# Nanobody variants against a CFA20 domain-containing protein

The target is a CFA20 domain-containing protein from Protostomia: MLNHAMIRSEMFRNTFQSGFLSVLFSVGTKPLQLWDKKVRNGHIKRITDSDIQSLVLELLGNNVSTTYISCPADPRKSLGIKLPFLVLIVKNLKKYFTFEIQILDDAGIKRRFRASNYQSTTRVKPFICTMPLRLDENWNNVFFNVADFTKRAYGTNFVEVLRIQVHANCRIRRIYFCDRLYSDDELPAEFKLYLPVESNRSA

The starting nanobody, numbered sequentially along its chain: QLQLVESGGGLVQAGGSMRLSCAASGSIIVYLVGWHRQAPGKQRELVAAIQNDVTDYDDSVKGRFTISRDNTKNTVYLQMNSLKVEDTAVYYCAREVRGIEDIAYWGQGTQVTVSS

Predicted starting complex, target first:
């Protein structure tokens, strides 16, 4: 009998998916449970961030391409996530930073979207689209509509997310997928960068 | 363990043609397969890639090189026409394992030498 883990190819495809699906939370018991990590001349560590006074995952490396986390951990598996919005809650460290998401479209083609803060223009090639990423100072909510980008870049429809990979250099609070964009007022407390502050200024 | 074996390399006059083959010991049908090359003193670069019926080429070879595959033989081809001296390199076949360039199955390479 083959190992069941070697037979399974999709983690979430056959599960009901609506609302939110979190794949990384820095405060959780095992924040990298779903992830493989690679480190060369750098580190991937859980630390306390002074700006939010809470645990975050820090990815540092002198070479963006060689320090990263990748989900699913098994390179032969895929996620099977059908939720079209990716959200990364990340801190800008004023260093080079890249993330990549791989999707399957309805033409049966695996497409990679790579966003880098050192990329100046969007470049669309058949198997990869590379694009600029602009980060504000400090903490950011990076929103990425995978379905919209698939349609605009390739003229095809998004089917599912296969893999997400996040490289140095950043601090990560949470990575999740959702079925639509939610405003800050609509977000559950666990998806916010900070705990909600009660109505402090109206009084 | 996937094994990739390149063949078809050799010496050719400028302006000539050559076809490289990459035979795989396992399936390549749904995977991104690419031809890469490494010229003396240069970094390895992607030349052409294929996934299903979709192809992509480096600008330096567009219109001269054609990547194709034969699913019955589990083989990927690189047809190289109008060869130039600067096409001289070791050509490698690779099947990507993950969408990031740092993990792939690689062949041992085949030398292509274009003489003037």
């Amino acid at each position: 009998m083959l190992n069941h883990a070697m037979i399974r190819s999709e983690m979430f495809r056959n599960t009901f998916q609506s609302g939110f699906l979190s794949v990384l939370f820095s405060v959780g018991t095992k924040p990298l449970q779903l992830w493989d990590k690679k480190v060369r001349n750098g580190h991937i560590k859980r630390i306390t961030d002074s700006d939010i006074q809470s645990l975050v995952l820090e990815l540092l490396g002198n070479n963006v391409s060689t320090t990263y986390i990748s989900c699913p951990a098994d390179p032969r598996k895929s996620l099977g996530i059908k939720l079209p919005f990716l959200v990364l809650i990340v801190k800008n460290l004023k260093k080079y930073f890249t993330f990549e998401i791989q999707i399957l479209d309805d033409a049966g083609i695996k497409r990679r979207f790579r966003a880098s803060n050192y990329q100046s223009t969007t470049r669309v090639k058949p198997f990869i689209c590379t694009m600029p990423l602009r980060l504000d100072e400090n903490w950011n909510n990076v929103f990425f509509n995978v379905a919209d980008f698939t349609k605009r870049a390739y003229g095809t429809n998004f089917v599912e997310v296969l893999r997400i990979q996040v490289h140095a250099n950043c601090r990560i609070r949470r990575i999740y997928f959702c079925d639509r964009l939610y405003s800050d007022d609509e977000l559950p407390a666990e998806f916010k960068l900070y705990l909600p502050v009660e109505s402090n200024r109206s009084a | 363990q996937l094994q990739l074996v390149e063949s078809g390399g050799g010496l050719v006059q400028a302006g000539g043609s050559m076809r490289l083959s990459c035979a795989a010991s396992g399936s390549i049908i749904v995977y991104l397969v690419g031809w890469h090359r490494q010229a003396p003193g240069k970094q390895r670069e992607l030349v052409a890639a294929i996934q299903n019926d979709v192809t992509d080429y480096d600008d330096s070879v567009k219109g001269r090189f054609t990547i194709s595959r034969d699913n019955t033989k589990n083989t990927v081809y690189l047809q190289m026409n109008s060869l130039k001296v600067e096409d001289t390199a070791v050509y490698y076949c690779a099947r990507e394992v993950r969408g990031i360039e740092d993990i792939a199955y690689w062949g041992q390479g085949t030398q292509v030498t274009v003489s003037s």

All structures and binding effects here are computed, and only experiments could confirm them.

1. What does p.Glu96Ser + p.Glu101Gln + p.Asp102Ile do in the binder's CDR3 loop? It scores far below the starting design, which remains the current lead. Originally, Glu101 forms a salt bridge with target Arg114, Asp102 rests against and hydrogen-bonds to target Tyr68, and Glu96 has no consistent partner. The variant cannot be placed reliably. Removing three negative charges near a basic surface may be responsible, but no single replacement can be blamed.

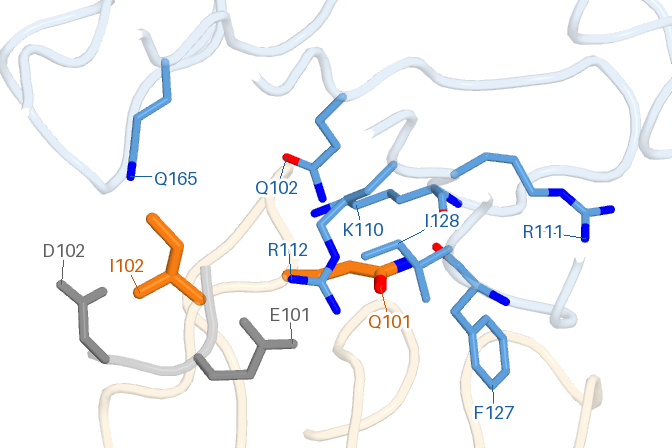
The p.Glu101Gln + p.Asp102Ile replacements overlaid on the earlier pose, with old side chains gray, new ones orange, and target residues including Lys110, Arg112 and Phe127 blue. Dashes in these pictures mark polar contacts in a single prediction; the description keeps to bonds found in a majority of the models.

2. How does CDR2 respond to p.Asn52Ser + p.Asp56Tyr? The pair is predicted to destabilize the complex greatly. In the current lead, Asn52 hydrogen-bonds to the backbone of target Gly108 and touches target Ile109, while Asp56 lies along target Lys125, Pro126 and Phe127, pairing with the lysine's charge. No dependable binding geometry emerges for the variant. Serine may be too short for the hydrogen bond, and tyrosine cannot supply the salt bridge.

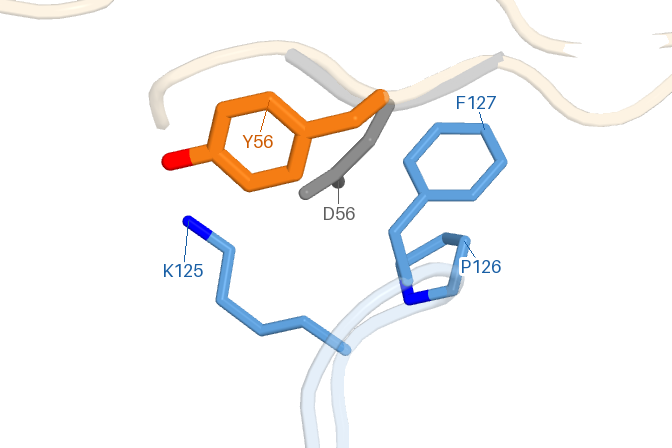
Binder p.Asp56Tyr on the earlier pose, beside target Lys125, Pro126 and Phe127.

3. What happens with p.Val54Asp alone? This variant is far inferior by the score. Val54, in CDR2, sits against target Ile109 and Phe127, whereas the aspartate version has no convincing placement. The likely problem is that a carboxylate must shed water to approach these hydrophobic side chains and gets nothing in return.

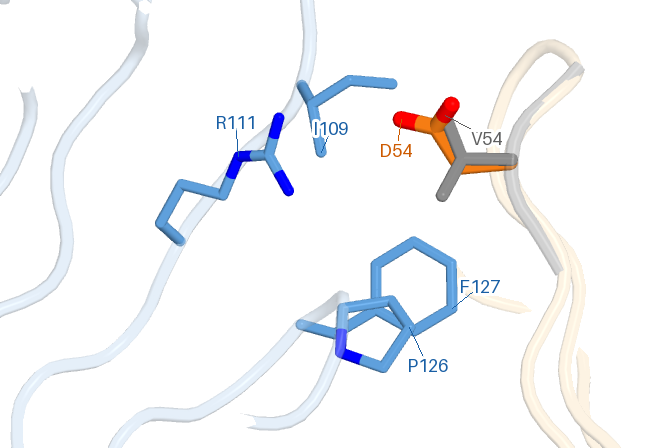
Binder p.Val54Asp on the earlier pose, near target Ile109, Pro126 and Phe127.

4. How does p.Gln51Trp fare in the same loop? It scores far below the current lead. Gln51 fits against target Ile109, Lys110 and Phe127 and hydrogen-bonds to the lysine's backbone. With tryptophan, the binder's position becomes uncertain. A large, rigid ring probably cannot reproduce the fit and hydrogen bonding of a slender amide.

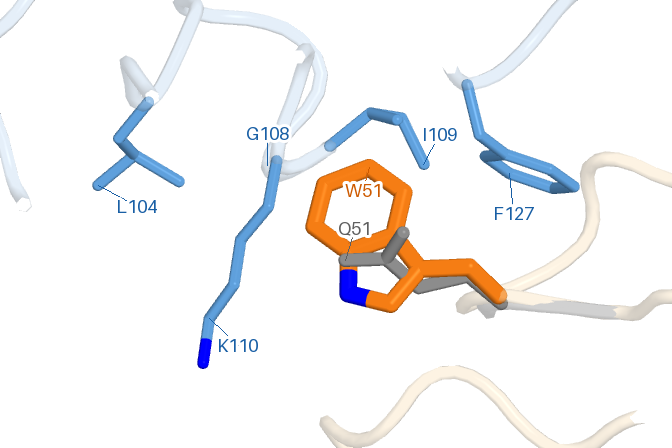
Target Ile109, Lys110 and Phe127 around binder p.Gln51Trp, overlaid on the earlier pose.

5. What comes of p.Gly99Phe + p.Glu101Gln + p.Asp102Arg in CDR3? A large destabilization of the complex is predicted. In the current lead, the backbone of Gly99 hydrogen-bonds to target Arg112, while Glu101 and Asp102 engage target Arg114 and Tyr68. The variant's model is too uncertain to assign contacts. Added bulk could crowd the loop, and a more positive charge could repel the target's arginines.

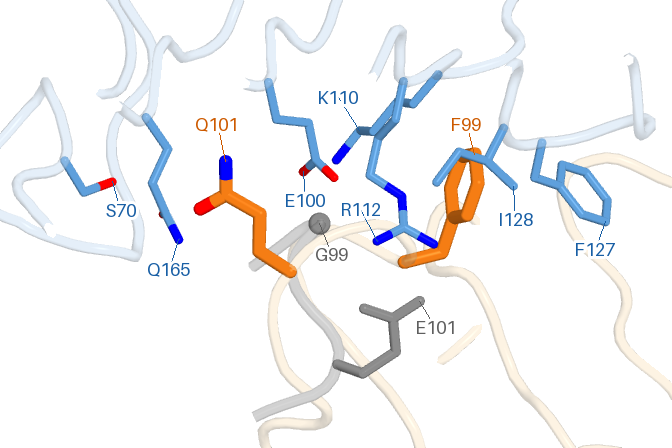
Binder p.Gly99Phe + p.Glu101Gln on the earlier pose, with target Glu100, Arg112 and Gln165.

6. Where does p.Val30Asp + p.Arg98Trp rank? It scores above the starting design and becomes the current lead. In CDR1, Val30 only grazes target Lys110, whereas Asp30 makes a backbone hydrogen bond to it. In CDR3, Arg98 sits against the like-charged target Arg163; Trp98 instead hydrogen-bonds to that residue through its backbone and contacts target Ser78, Lys110 and Leu162. Relief of repulsion may help, although the two replacements are not separated. The gain comes despite lost contacts from binder Asn52, Gly99 and Ile100 to target Ile109, Arg112 and Glu100, respectively.

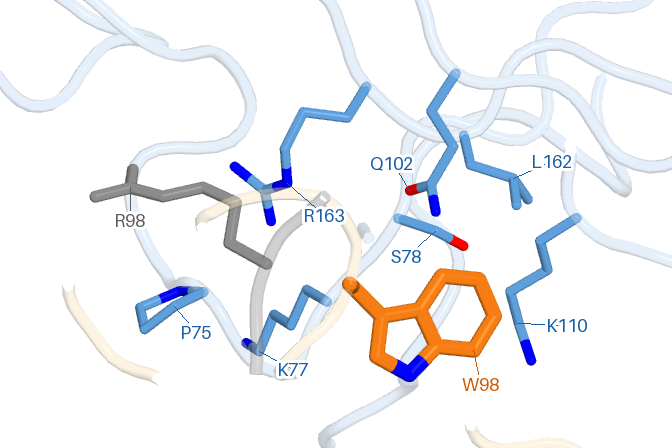
Binder p.Arg98Trp among target Ser78, Lys110, Leu162 and Arg163.

7. What is the effect of p.Asp30Glu + p.Ile103Leu? The variant scores about level with the current lead and is not kept. Glu30 loses the backbone hydrogen bond and only brushes target Lys110. Leu103 reaches target Pro75, where Ile103 has no regular partner, and binder Asn52 regains its contact with target Ile109. These changes may offset each other, or each may matter little.

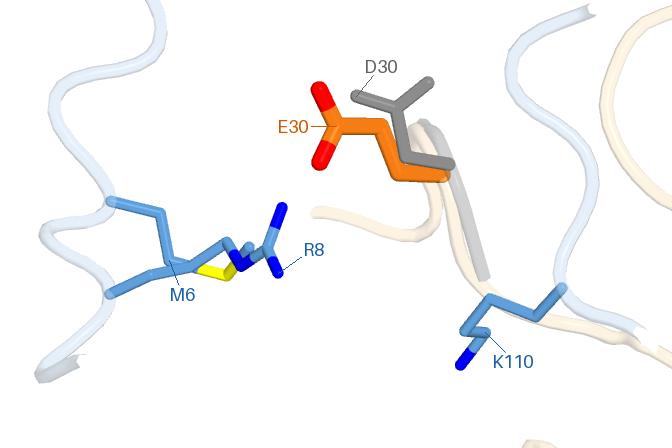
Binder p.Asp30Glu with target Met6, Arg8 and Lys110.

8. How does p.Asp56Gly + p.Trp98Lys compare? By the score it is far inferior, and it finds no well-defined position on the target. Glycine removes the side chain that pairs with target Lys125 and lies against target Pro126 and Phe127. Lysine replaces the tryptophan's broad surface and could restore repulsion with target Arg163. This is another poor result without binder Asp56, though again that replacement has company.

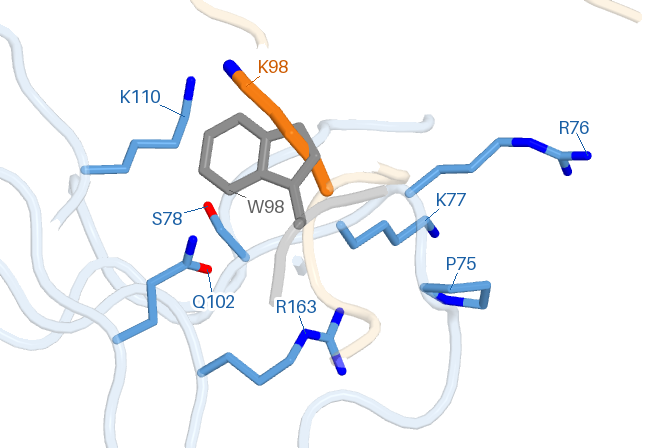
Binder p.Trp98Lys on the earlier pose, near target Ser78, Lys110 and Arg163.

9. What does p.Glu96Ser do by itself? The score is essentially unchanged, and the current lead stays. In that design, Glu96 has a salt bridge with target Arg112, which serine gives up without finding another partner. Binder Asp30 loses its hydrogen bond, and Trp98 trades packing against target Lys110 and Leu162 for target Arg163. The salt bridge therefore looks dispensable in this setting.

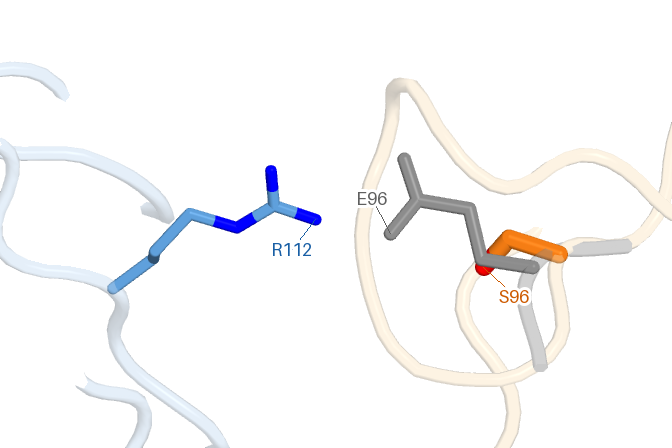
Binder p.Glu96Ser beside target Arg112.

10. What follows from p.Gln51Ile? It is predicted to destabilize the complex severely, leaving no trustworthy bound arrangement. Isoleucine might seem suited to target Ile109 and Phe127, but its side chain cannot hydrogen-bond to the backbone of target Lys110. Together with the tryptophan result, this suggests that the site needs glutamine's shape and polar tip more than extra hydrophobicity.

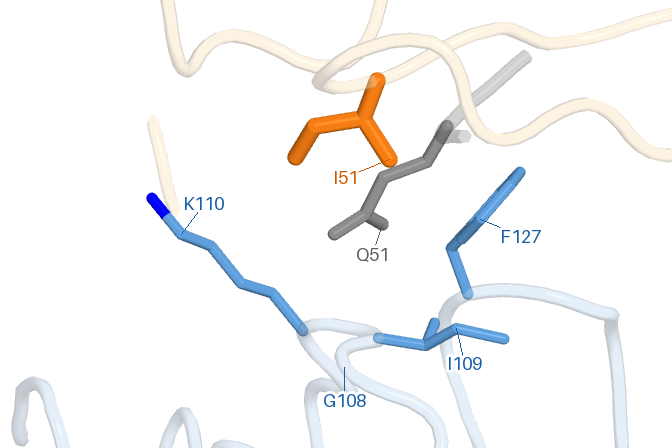
Binder p.Gln51Ile with target Gly108, Ile109, Lys110 and Phe127.

11. How does CDR3 take p.Glu96Ala + p.Glu101Ser? The variant is neither superior nor inferior by the score, so it is set aside. The salt bridges to target Arg112 and Arg114 disappear: Ala96 has no lasting contact, and Ser101 just skims target Arg112. Binder Ile100 now leans on that arginine, while Trp98 loses its contact with target Leu162 and its hydrogen bond to target Arg163. Such salt bridges may contribute little because water competes for the charges.

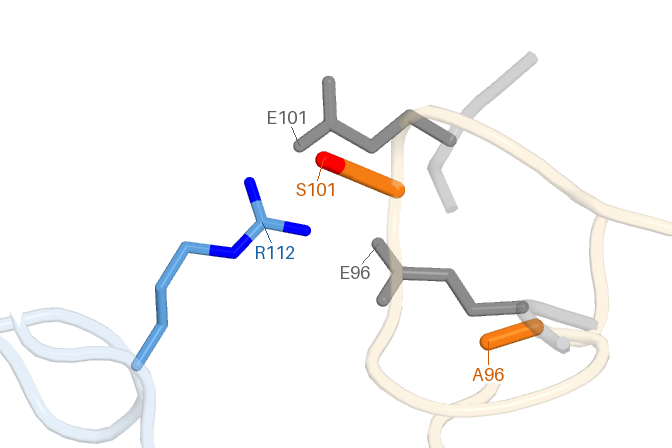
Binder p.Glu96Ala + p.Glu101Ser near target Arg112, with the old binder overlaid on the new pose.

12. And p.Glu101Lys + p.Tyr105Phe? It scores on a par with the current lead, which is retained. Lys101 exchanges the salt bridge with target Arg114 for a faint touch on target Tyr68, and neither aromatic residue at binder position 105 engages the target steadily. Binder Asp30 and Trp98 change contacts as in variant 9. Tolerance of a charge reversal suggests that Glu101 is not an anchor here.

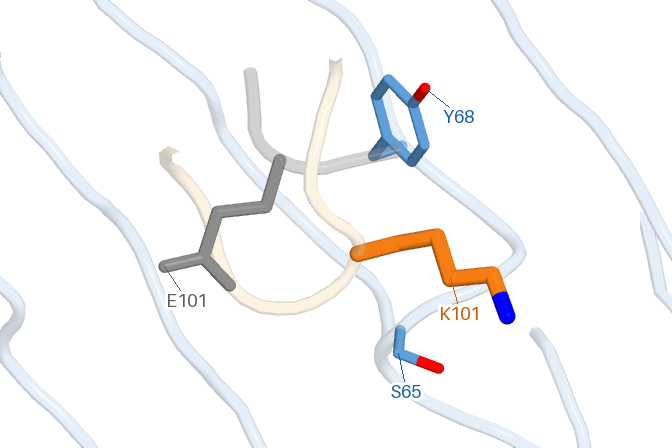
Binder p.Glu101Lys near target Ser65 and Tyr68, with the old binder overlaid on the new pose.

13. What does p.Ile50Val + p.Asn52Asp do in CDR2? It scores far below the current lead. Ile50 makes only marginal contact with target Phe127, while Asn52 hydrogen-bonds to the backbone of target Gly108; the variant's own contacts cannot be read reliably. Asparagine can donate a hydrogen bond to a backbone carbonyl and charged aspartate cannot, which may explain the drop. An effect of valine on loop shape is also possible.

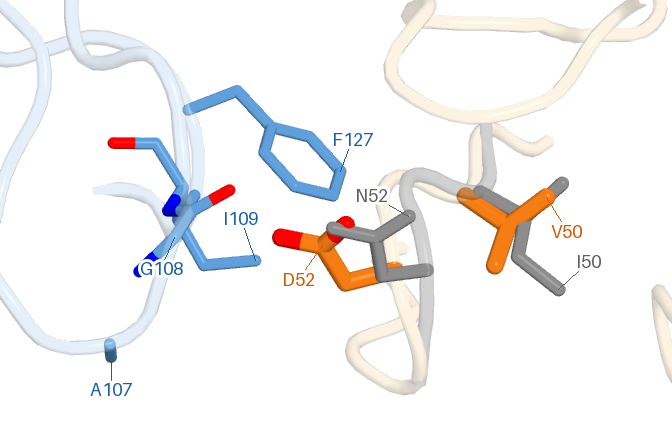
Binder p.Ile50Val + p.Asn52Asp on the earlier pose, with target Gly108, Ile109 and Phe127.

14. Where does p.Trp98Val + p.Gly99Asp + p.Tyr105Glu land? It is superior by the score and becomes the current lead. The binder shifts, and Val98 nestles against target Arg112 and Ile128 in place of the tryptophan's contacts with target Ser78, Lys110, Leu162 and Arg163. Where Gly99 only skirts the surface, Asp99 forms a salt bridge with target Arg114. Glu105 has no regular partner. Binder Glu96 switches its salt bridge from target Arg112 to Lys110, and binder Asp102 takes up that arginine. A more acidic CDR3 plausibly suits this basic strand, but the credit belongs to the combination.

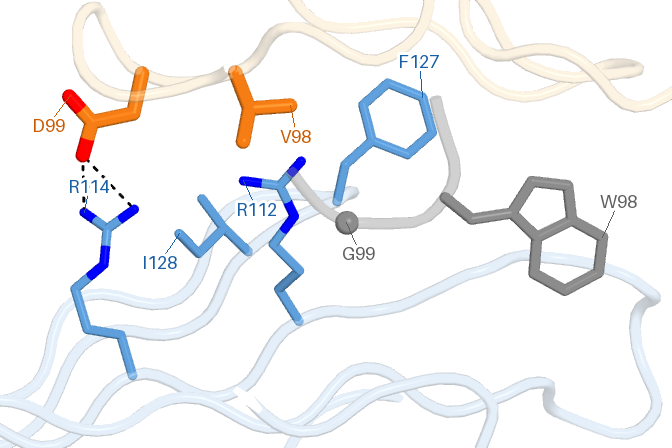
Binder p.Trp98Val + p.Gly99Asp with target Arg112, Arg114 and Ile128, the old binder overlaid on the new pose.

15. What does p.Val98Trp do in this setting? It is predicted to destabilize the complex, so valine stays. Tryptophan keeps the contact with target Arg112 and reaches target Lys110 and Phe127, but loses target Ile128. This single replacement isolates position 98: in the shifted arrangement, a compact side chain seems to fit better than a broad ring.

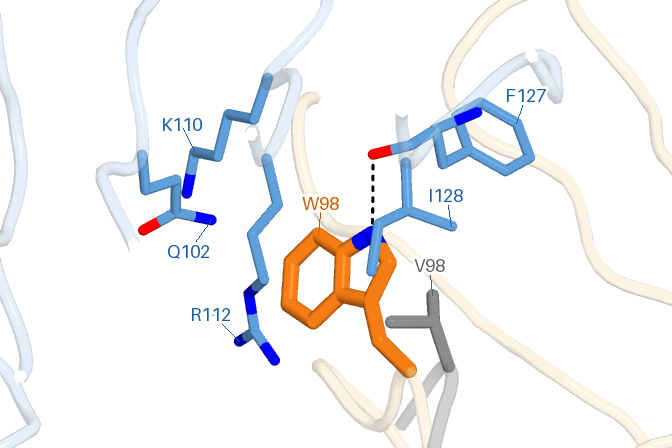
Binder p.Val98Trp among target Lys110, Arg112, Phe127 and Ile128.

16. How does p.Ile103Asn fare in CDR3? It scores far above the current lead and is carried forward. Ile103 lightly brushes target Lys38 and Tyr68, and Asn103 brushes only the tyrosine. These contacts do not explain so large a gain. A polar residue might suit the interface edge or favor a useful loop shape, but that is conjecture.

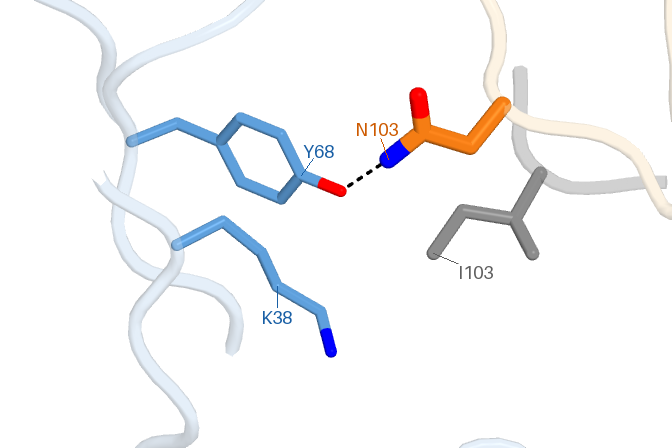
Binder p.Ile103Asn beside target Lys38 and Tyr68.

The best design overall is variant 16, which differs from the start by p.Val30Asp + p.Arg98Val + p.Gly99Asp + p.Ile103Asn + p.Tyr105Glu. It scores far above the starting nanobody, and its interface is predicted with confidence.

Its sequence is: QLQLVESGGGLVQAGGSMRLSCAASGSIIDYLVGWHRQAPGKQRELVAAIQNDVTDYDDSVKGRFTISRDNTKNTVYLQMNSLKVEDTAVYYCAREVVDIEDNAEWGQGTQVTVSS

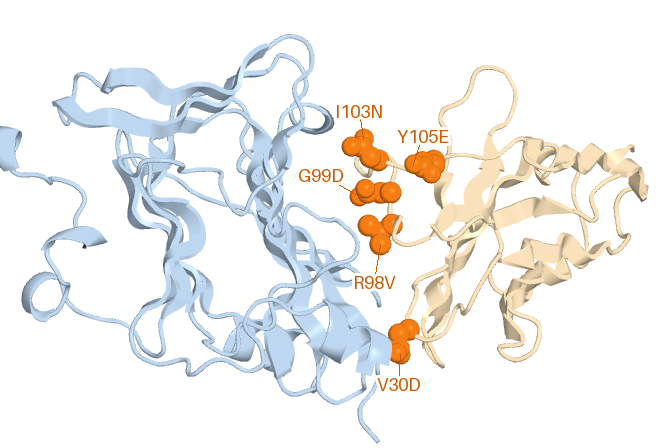
The whole final complex, with the target pale blue, the binder pale orange, and side chains that differ from the start as orange spheres.

The predictions favor a binder whose CDR2 fits closely around target Ile109 and Phe127, with binder Leu32 and Ala49 also meeting the phenylalanine. The clearest preferences are glutamine at binder position 51, for packing and a hydrogen bond to the target backbone, and hydrophobic valine at 54. Keeping the amide of Asn52 near target Gly108 and the acid of Asp56 near target Lys125 also appears favorable, although that evidence comes from combined replacements.

In CDR3, the predictions favor acidic side chains facing target Lys110, Arg112 and Arg114. Binder Glu96, Asp99, Glu101 and Asp102 all form salt bridges there in the final model, though Asp102 also lies near the like-charged target Glu100. Glu96 and Glu101 are replaceable in the earlier arrangement, so not every bridge need be essential. Compact valine is preferred to tryptophan at binder position 98 in the shifted arrangement, and asparagine is strongly preferred to isoleucine at 103.

The predictions argue against tryptophan or isoleucine at binder position 51 and aspartate at 54. More tentatively, they disfavor a positive charge at 98 and the joint loss of the acids at 101 and 102.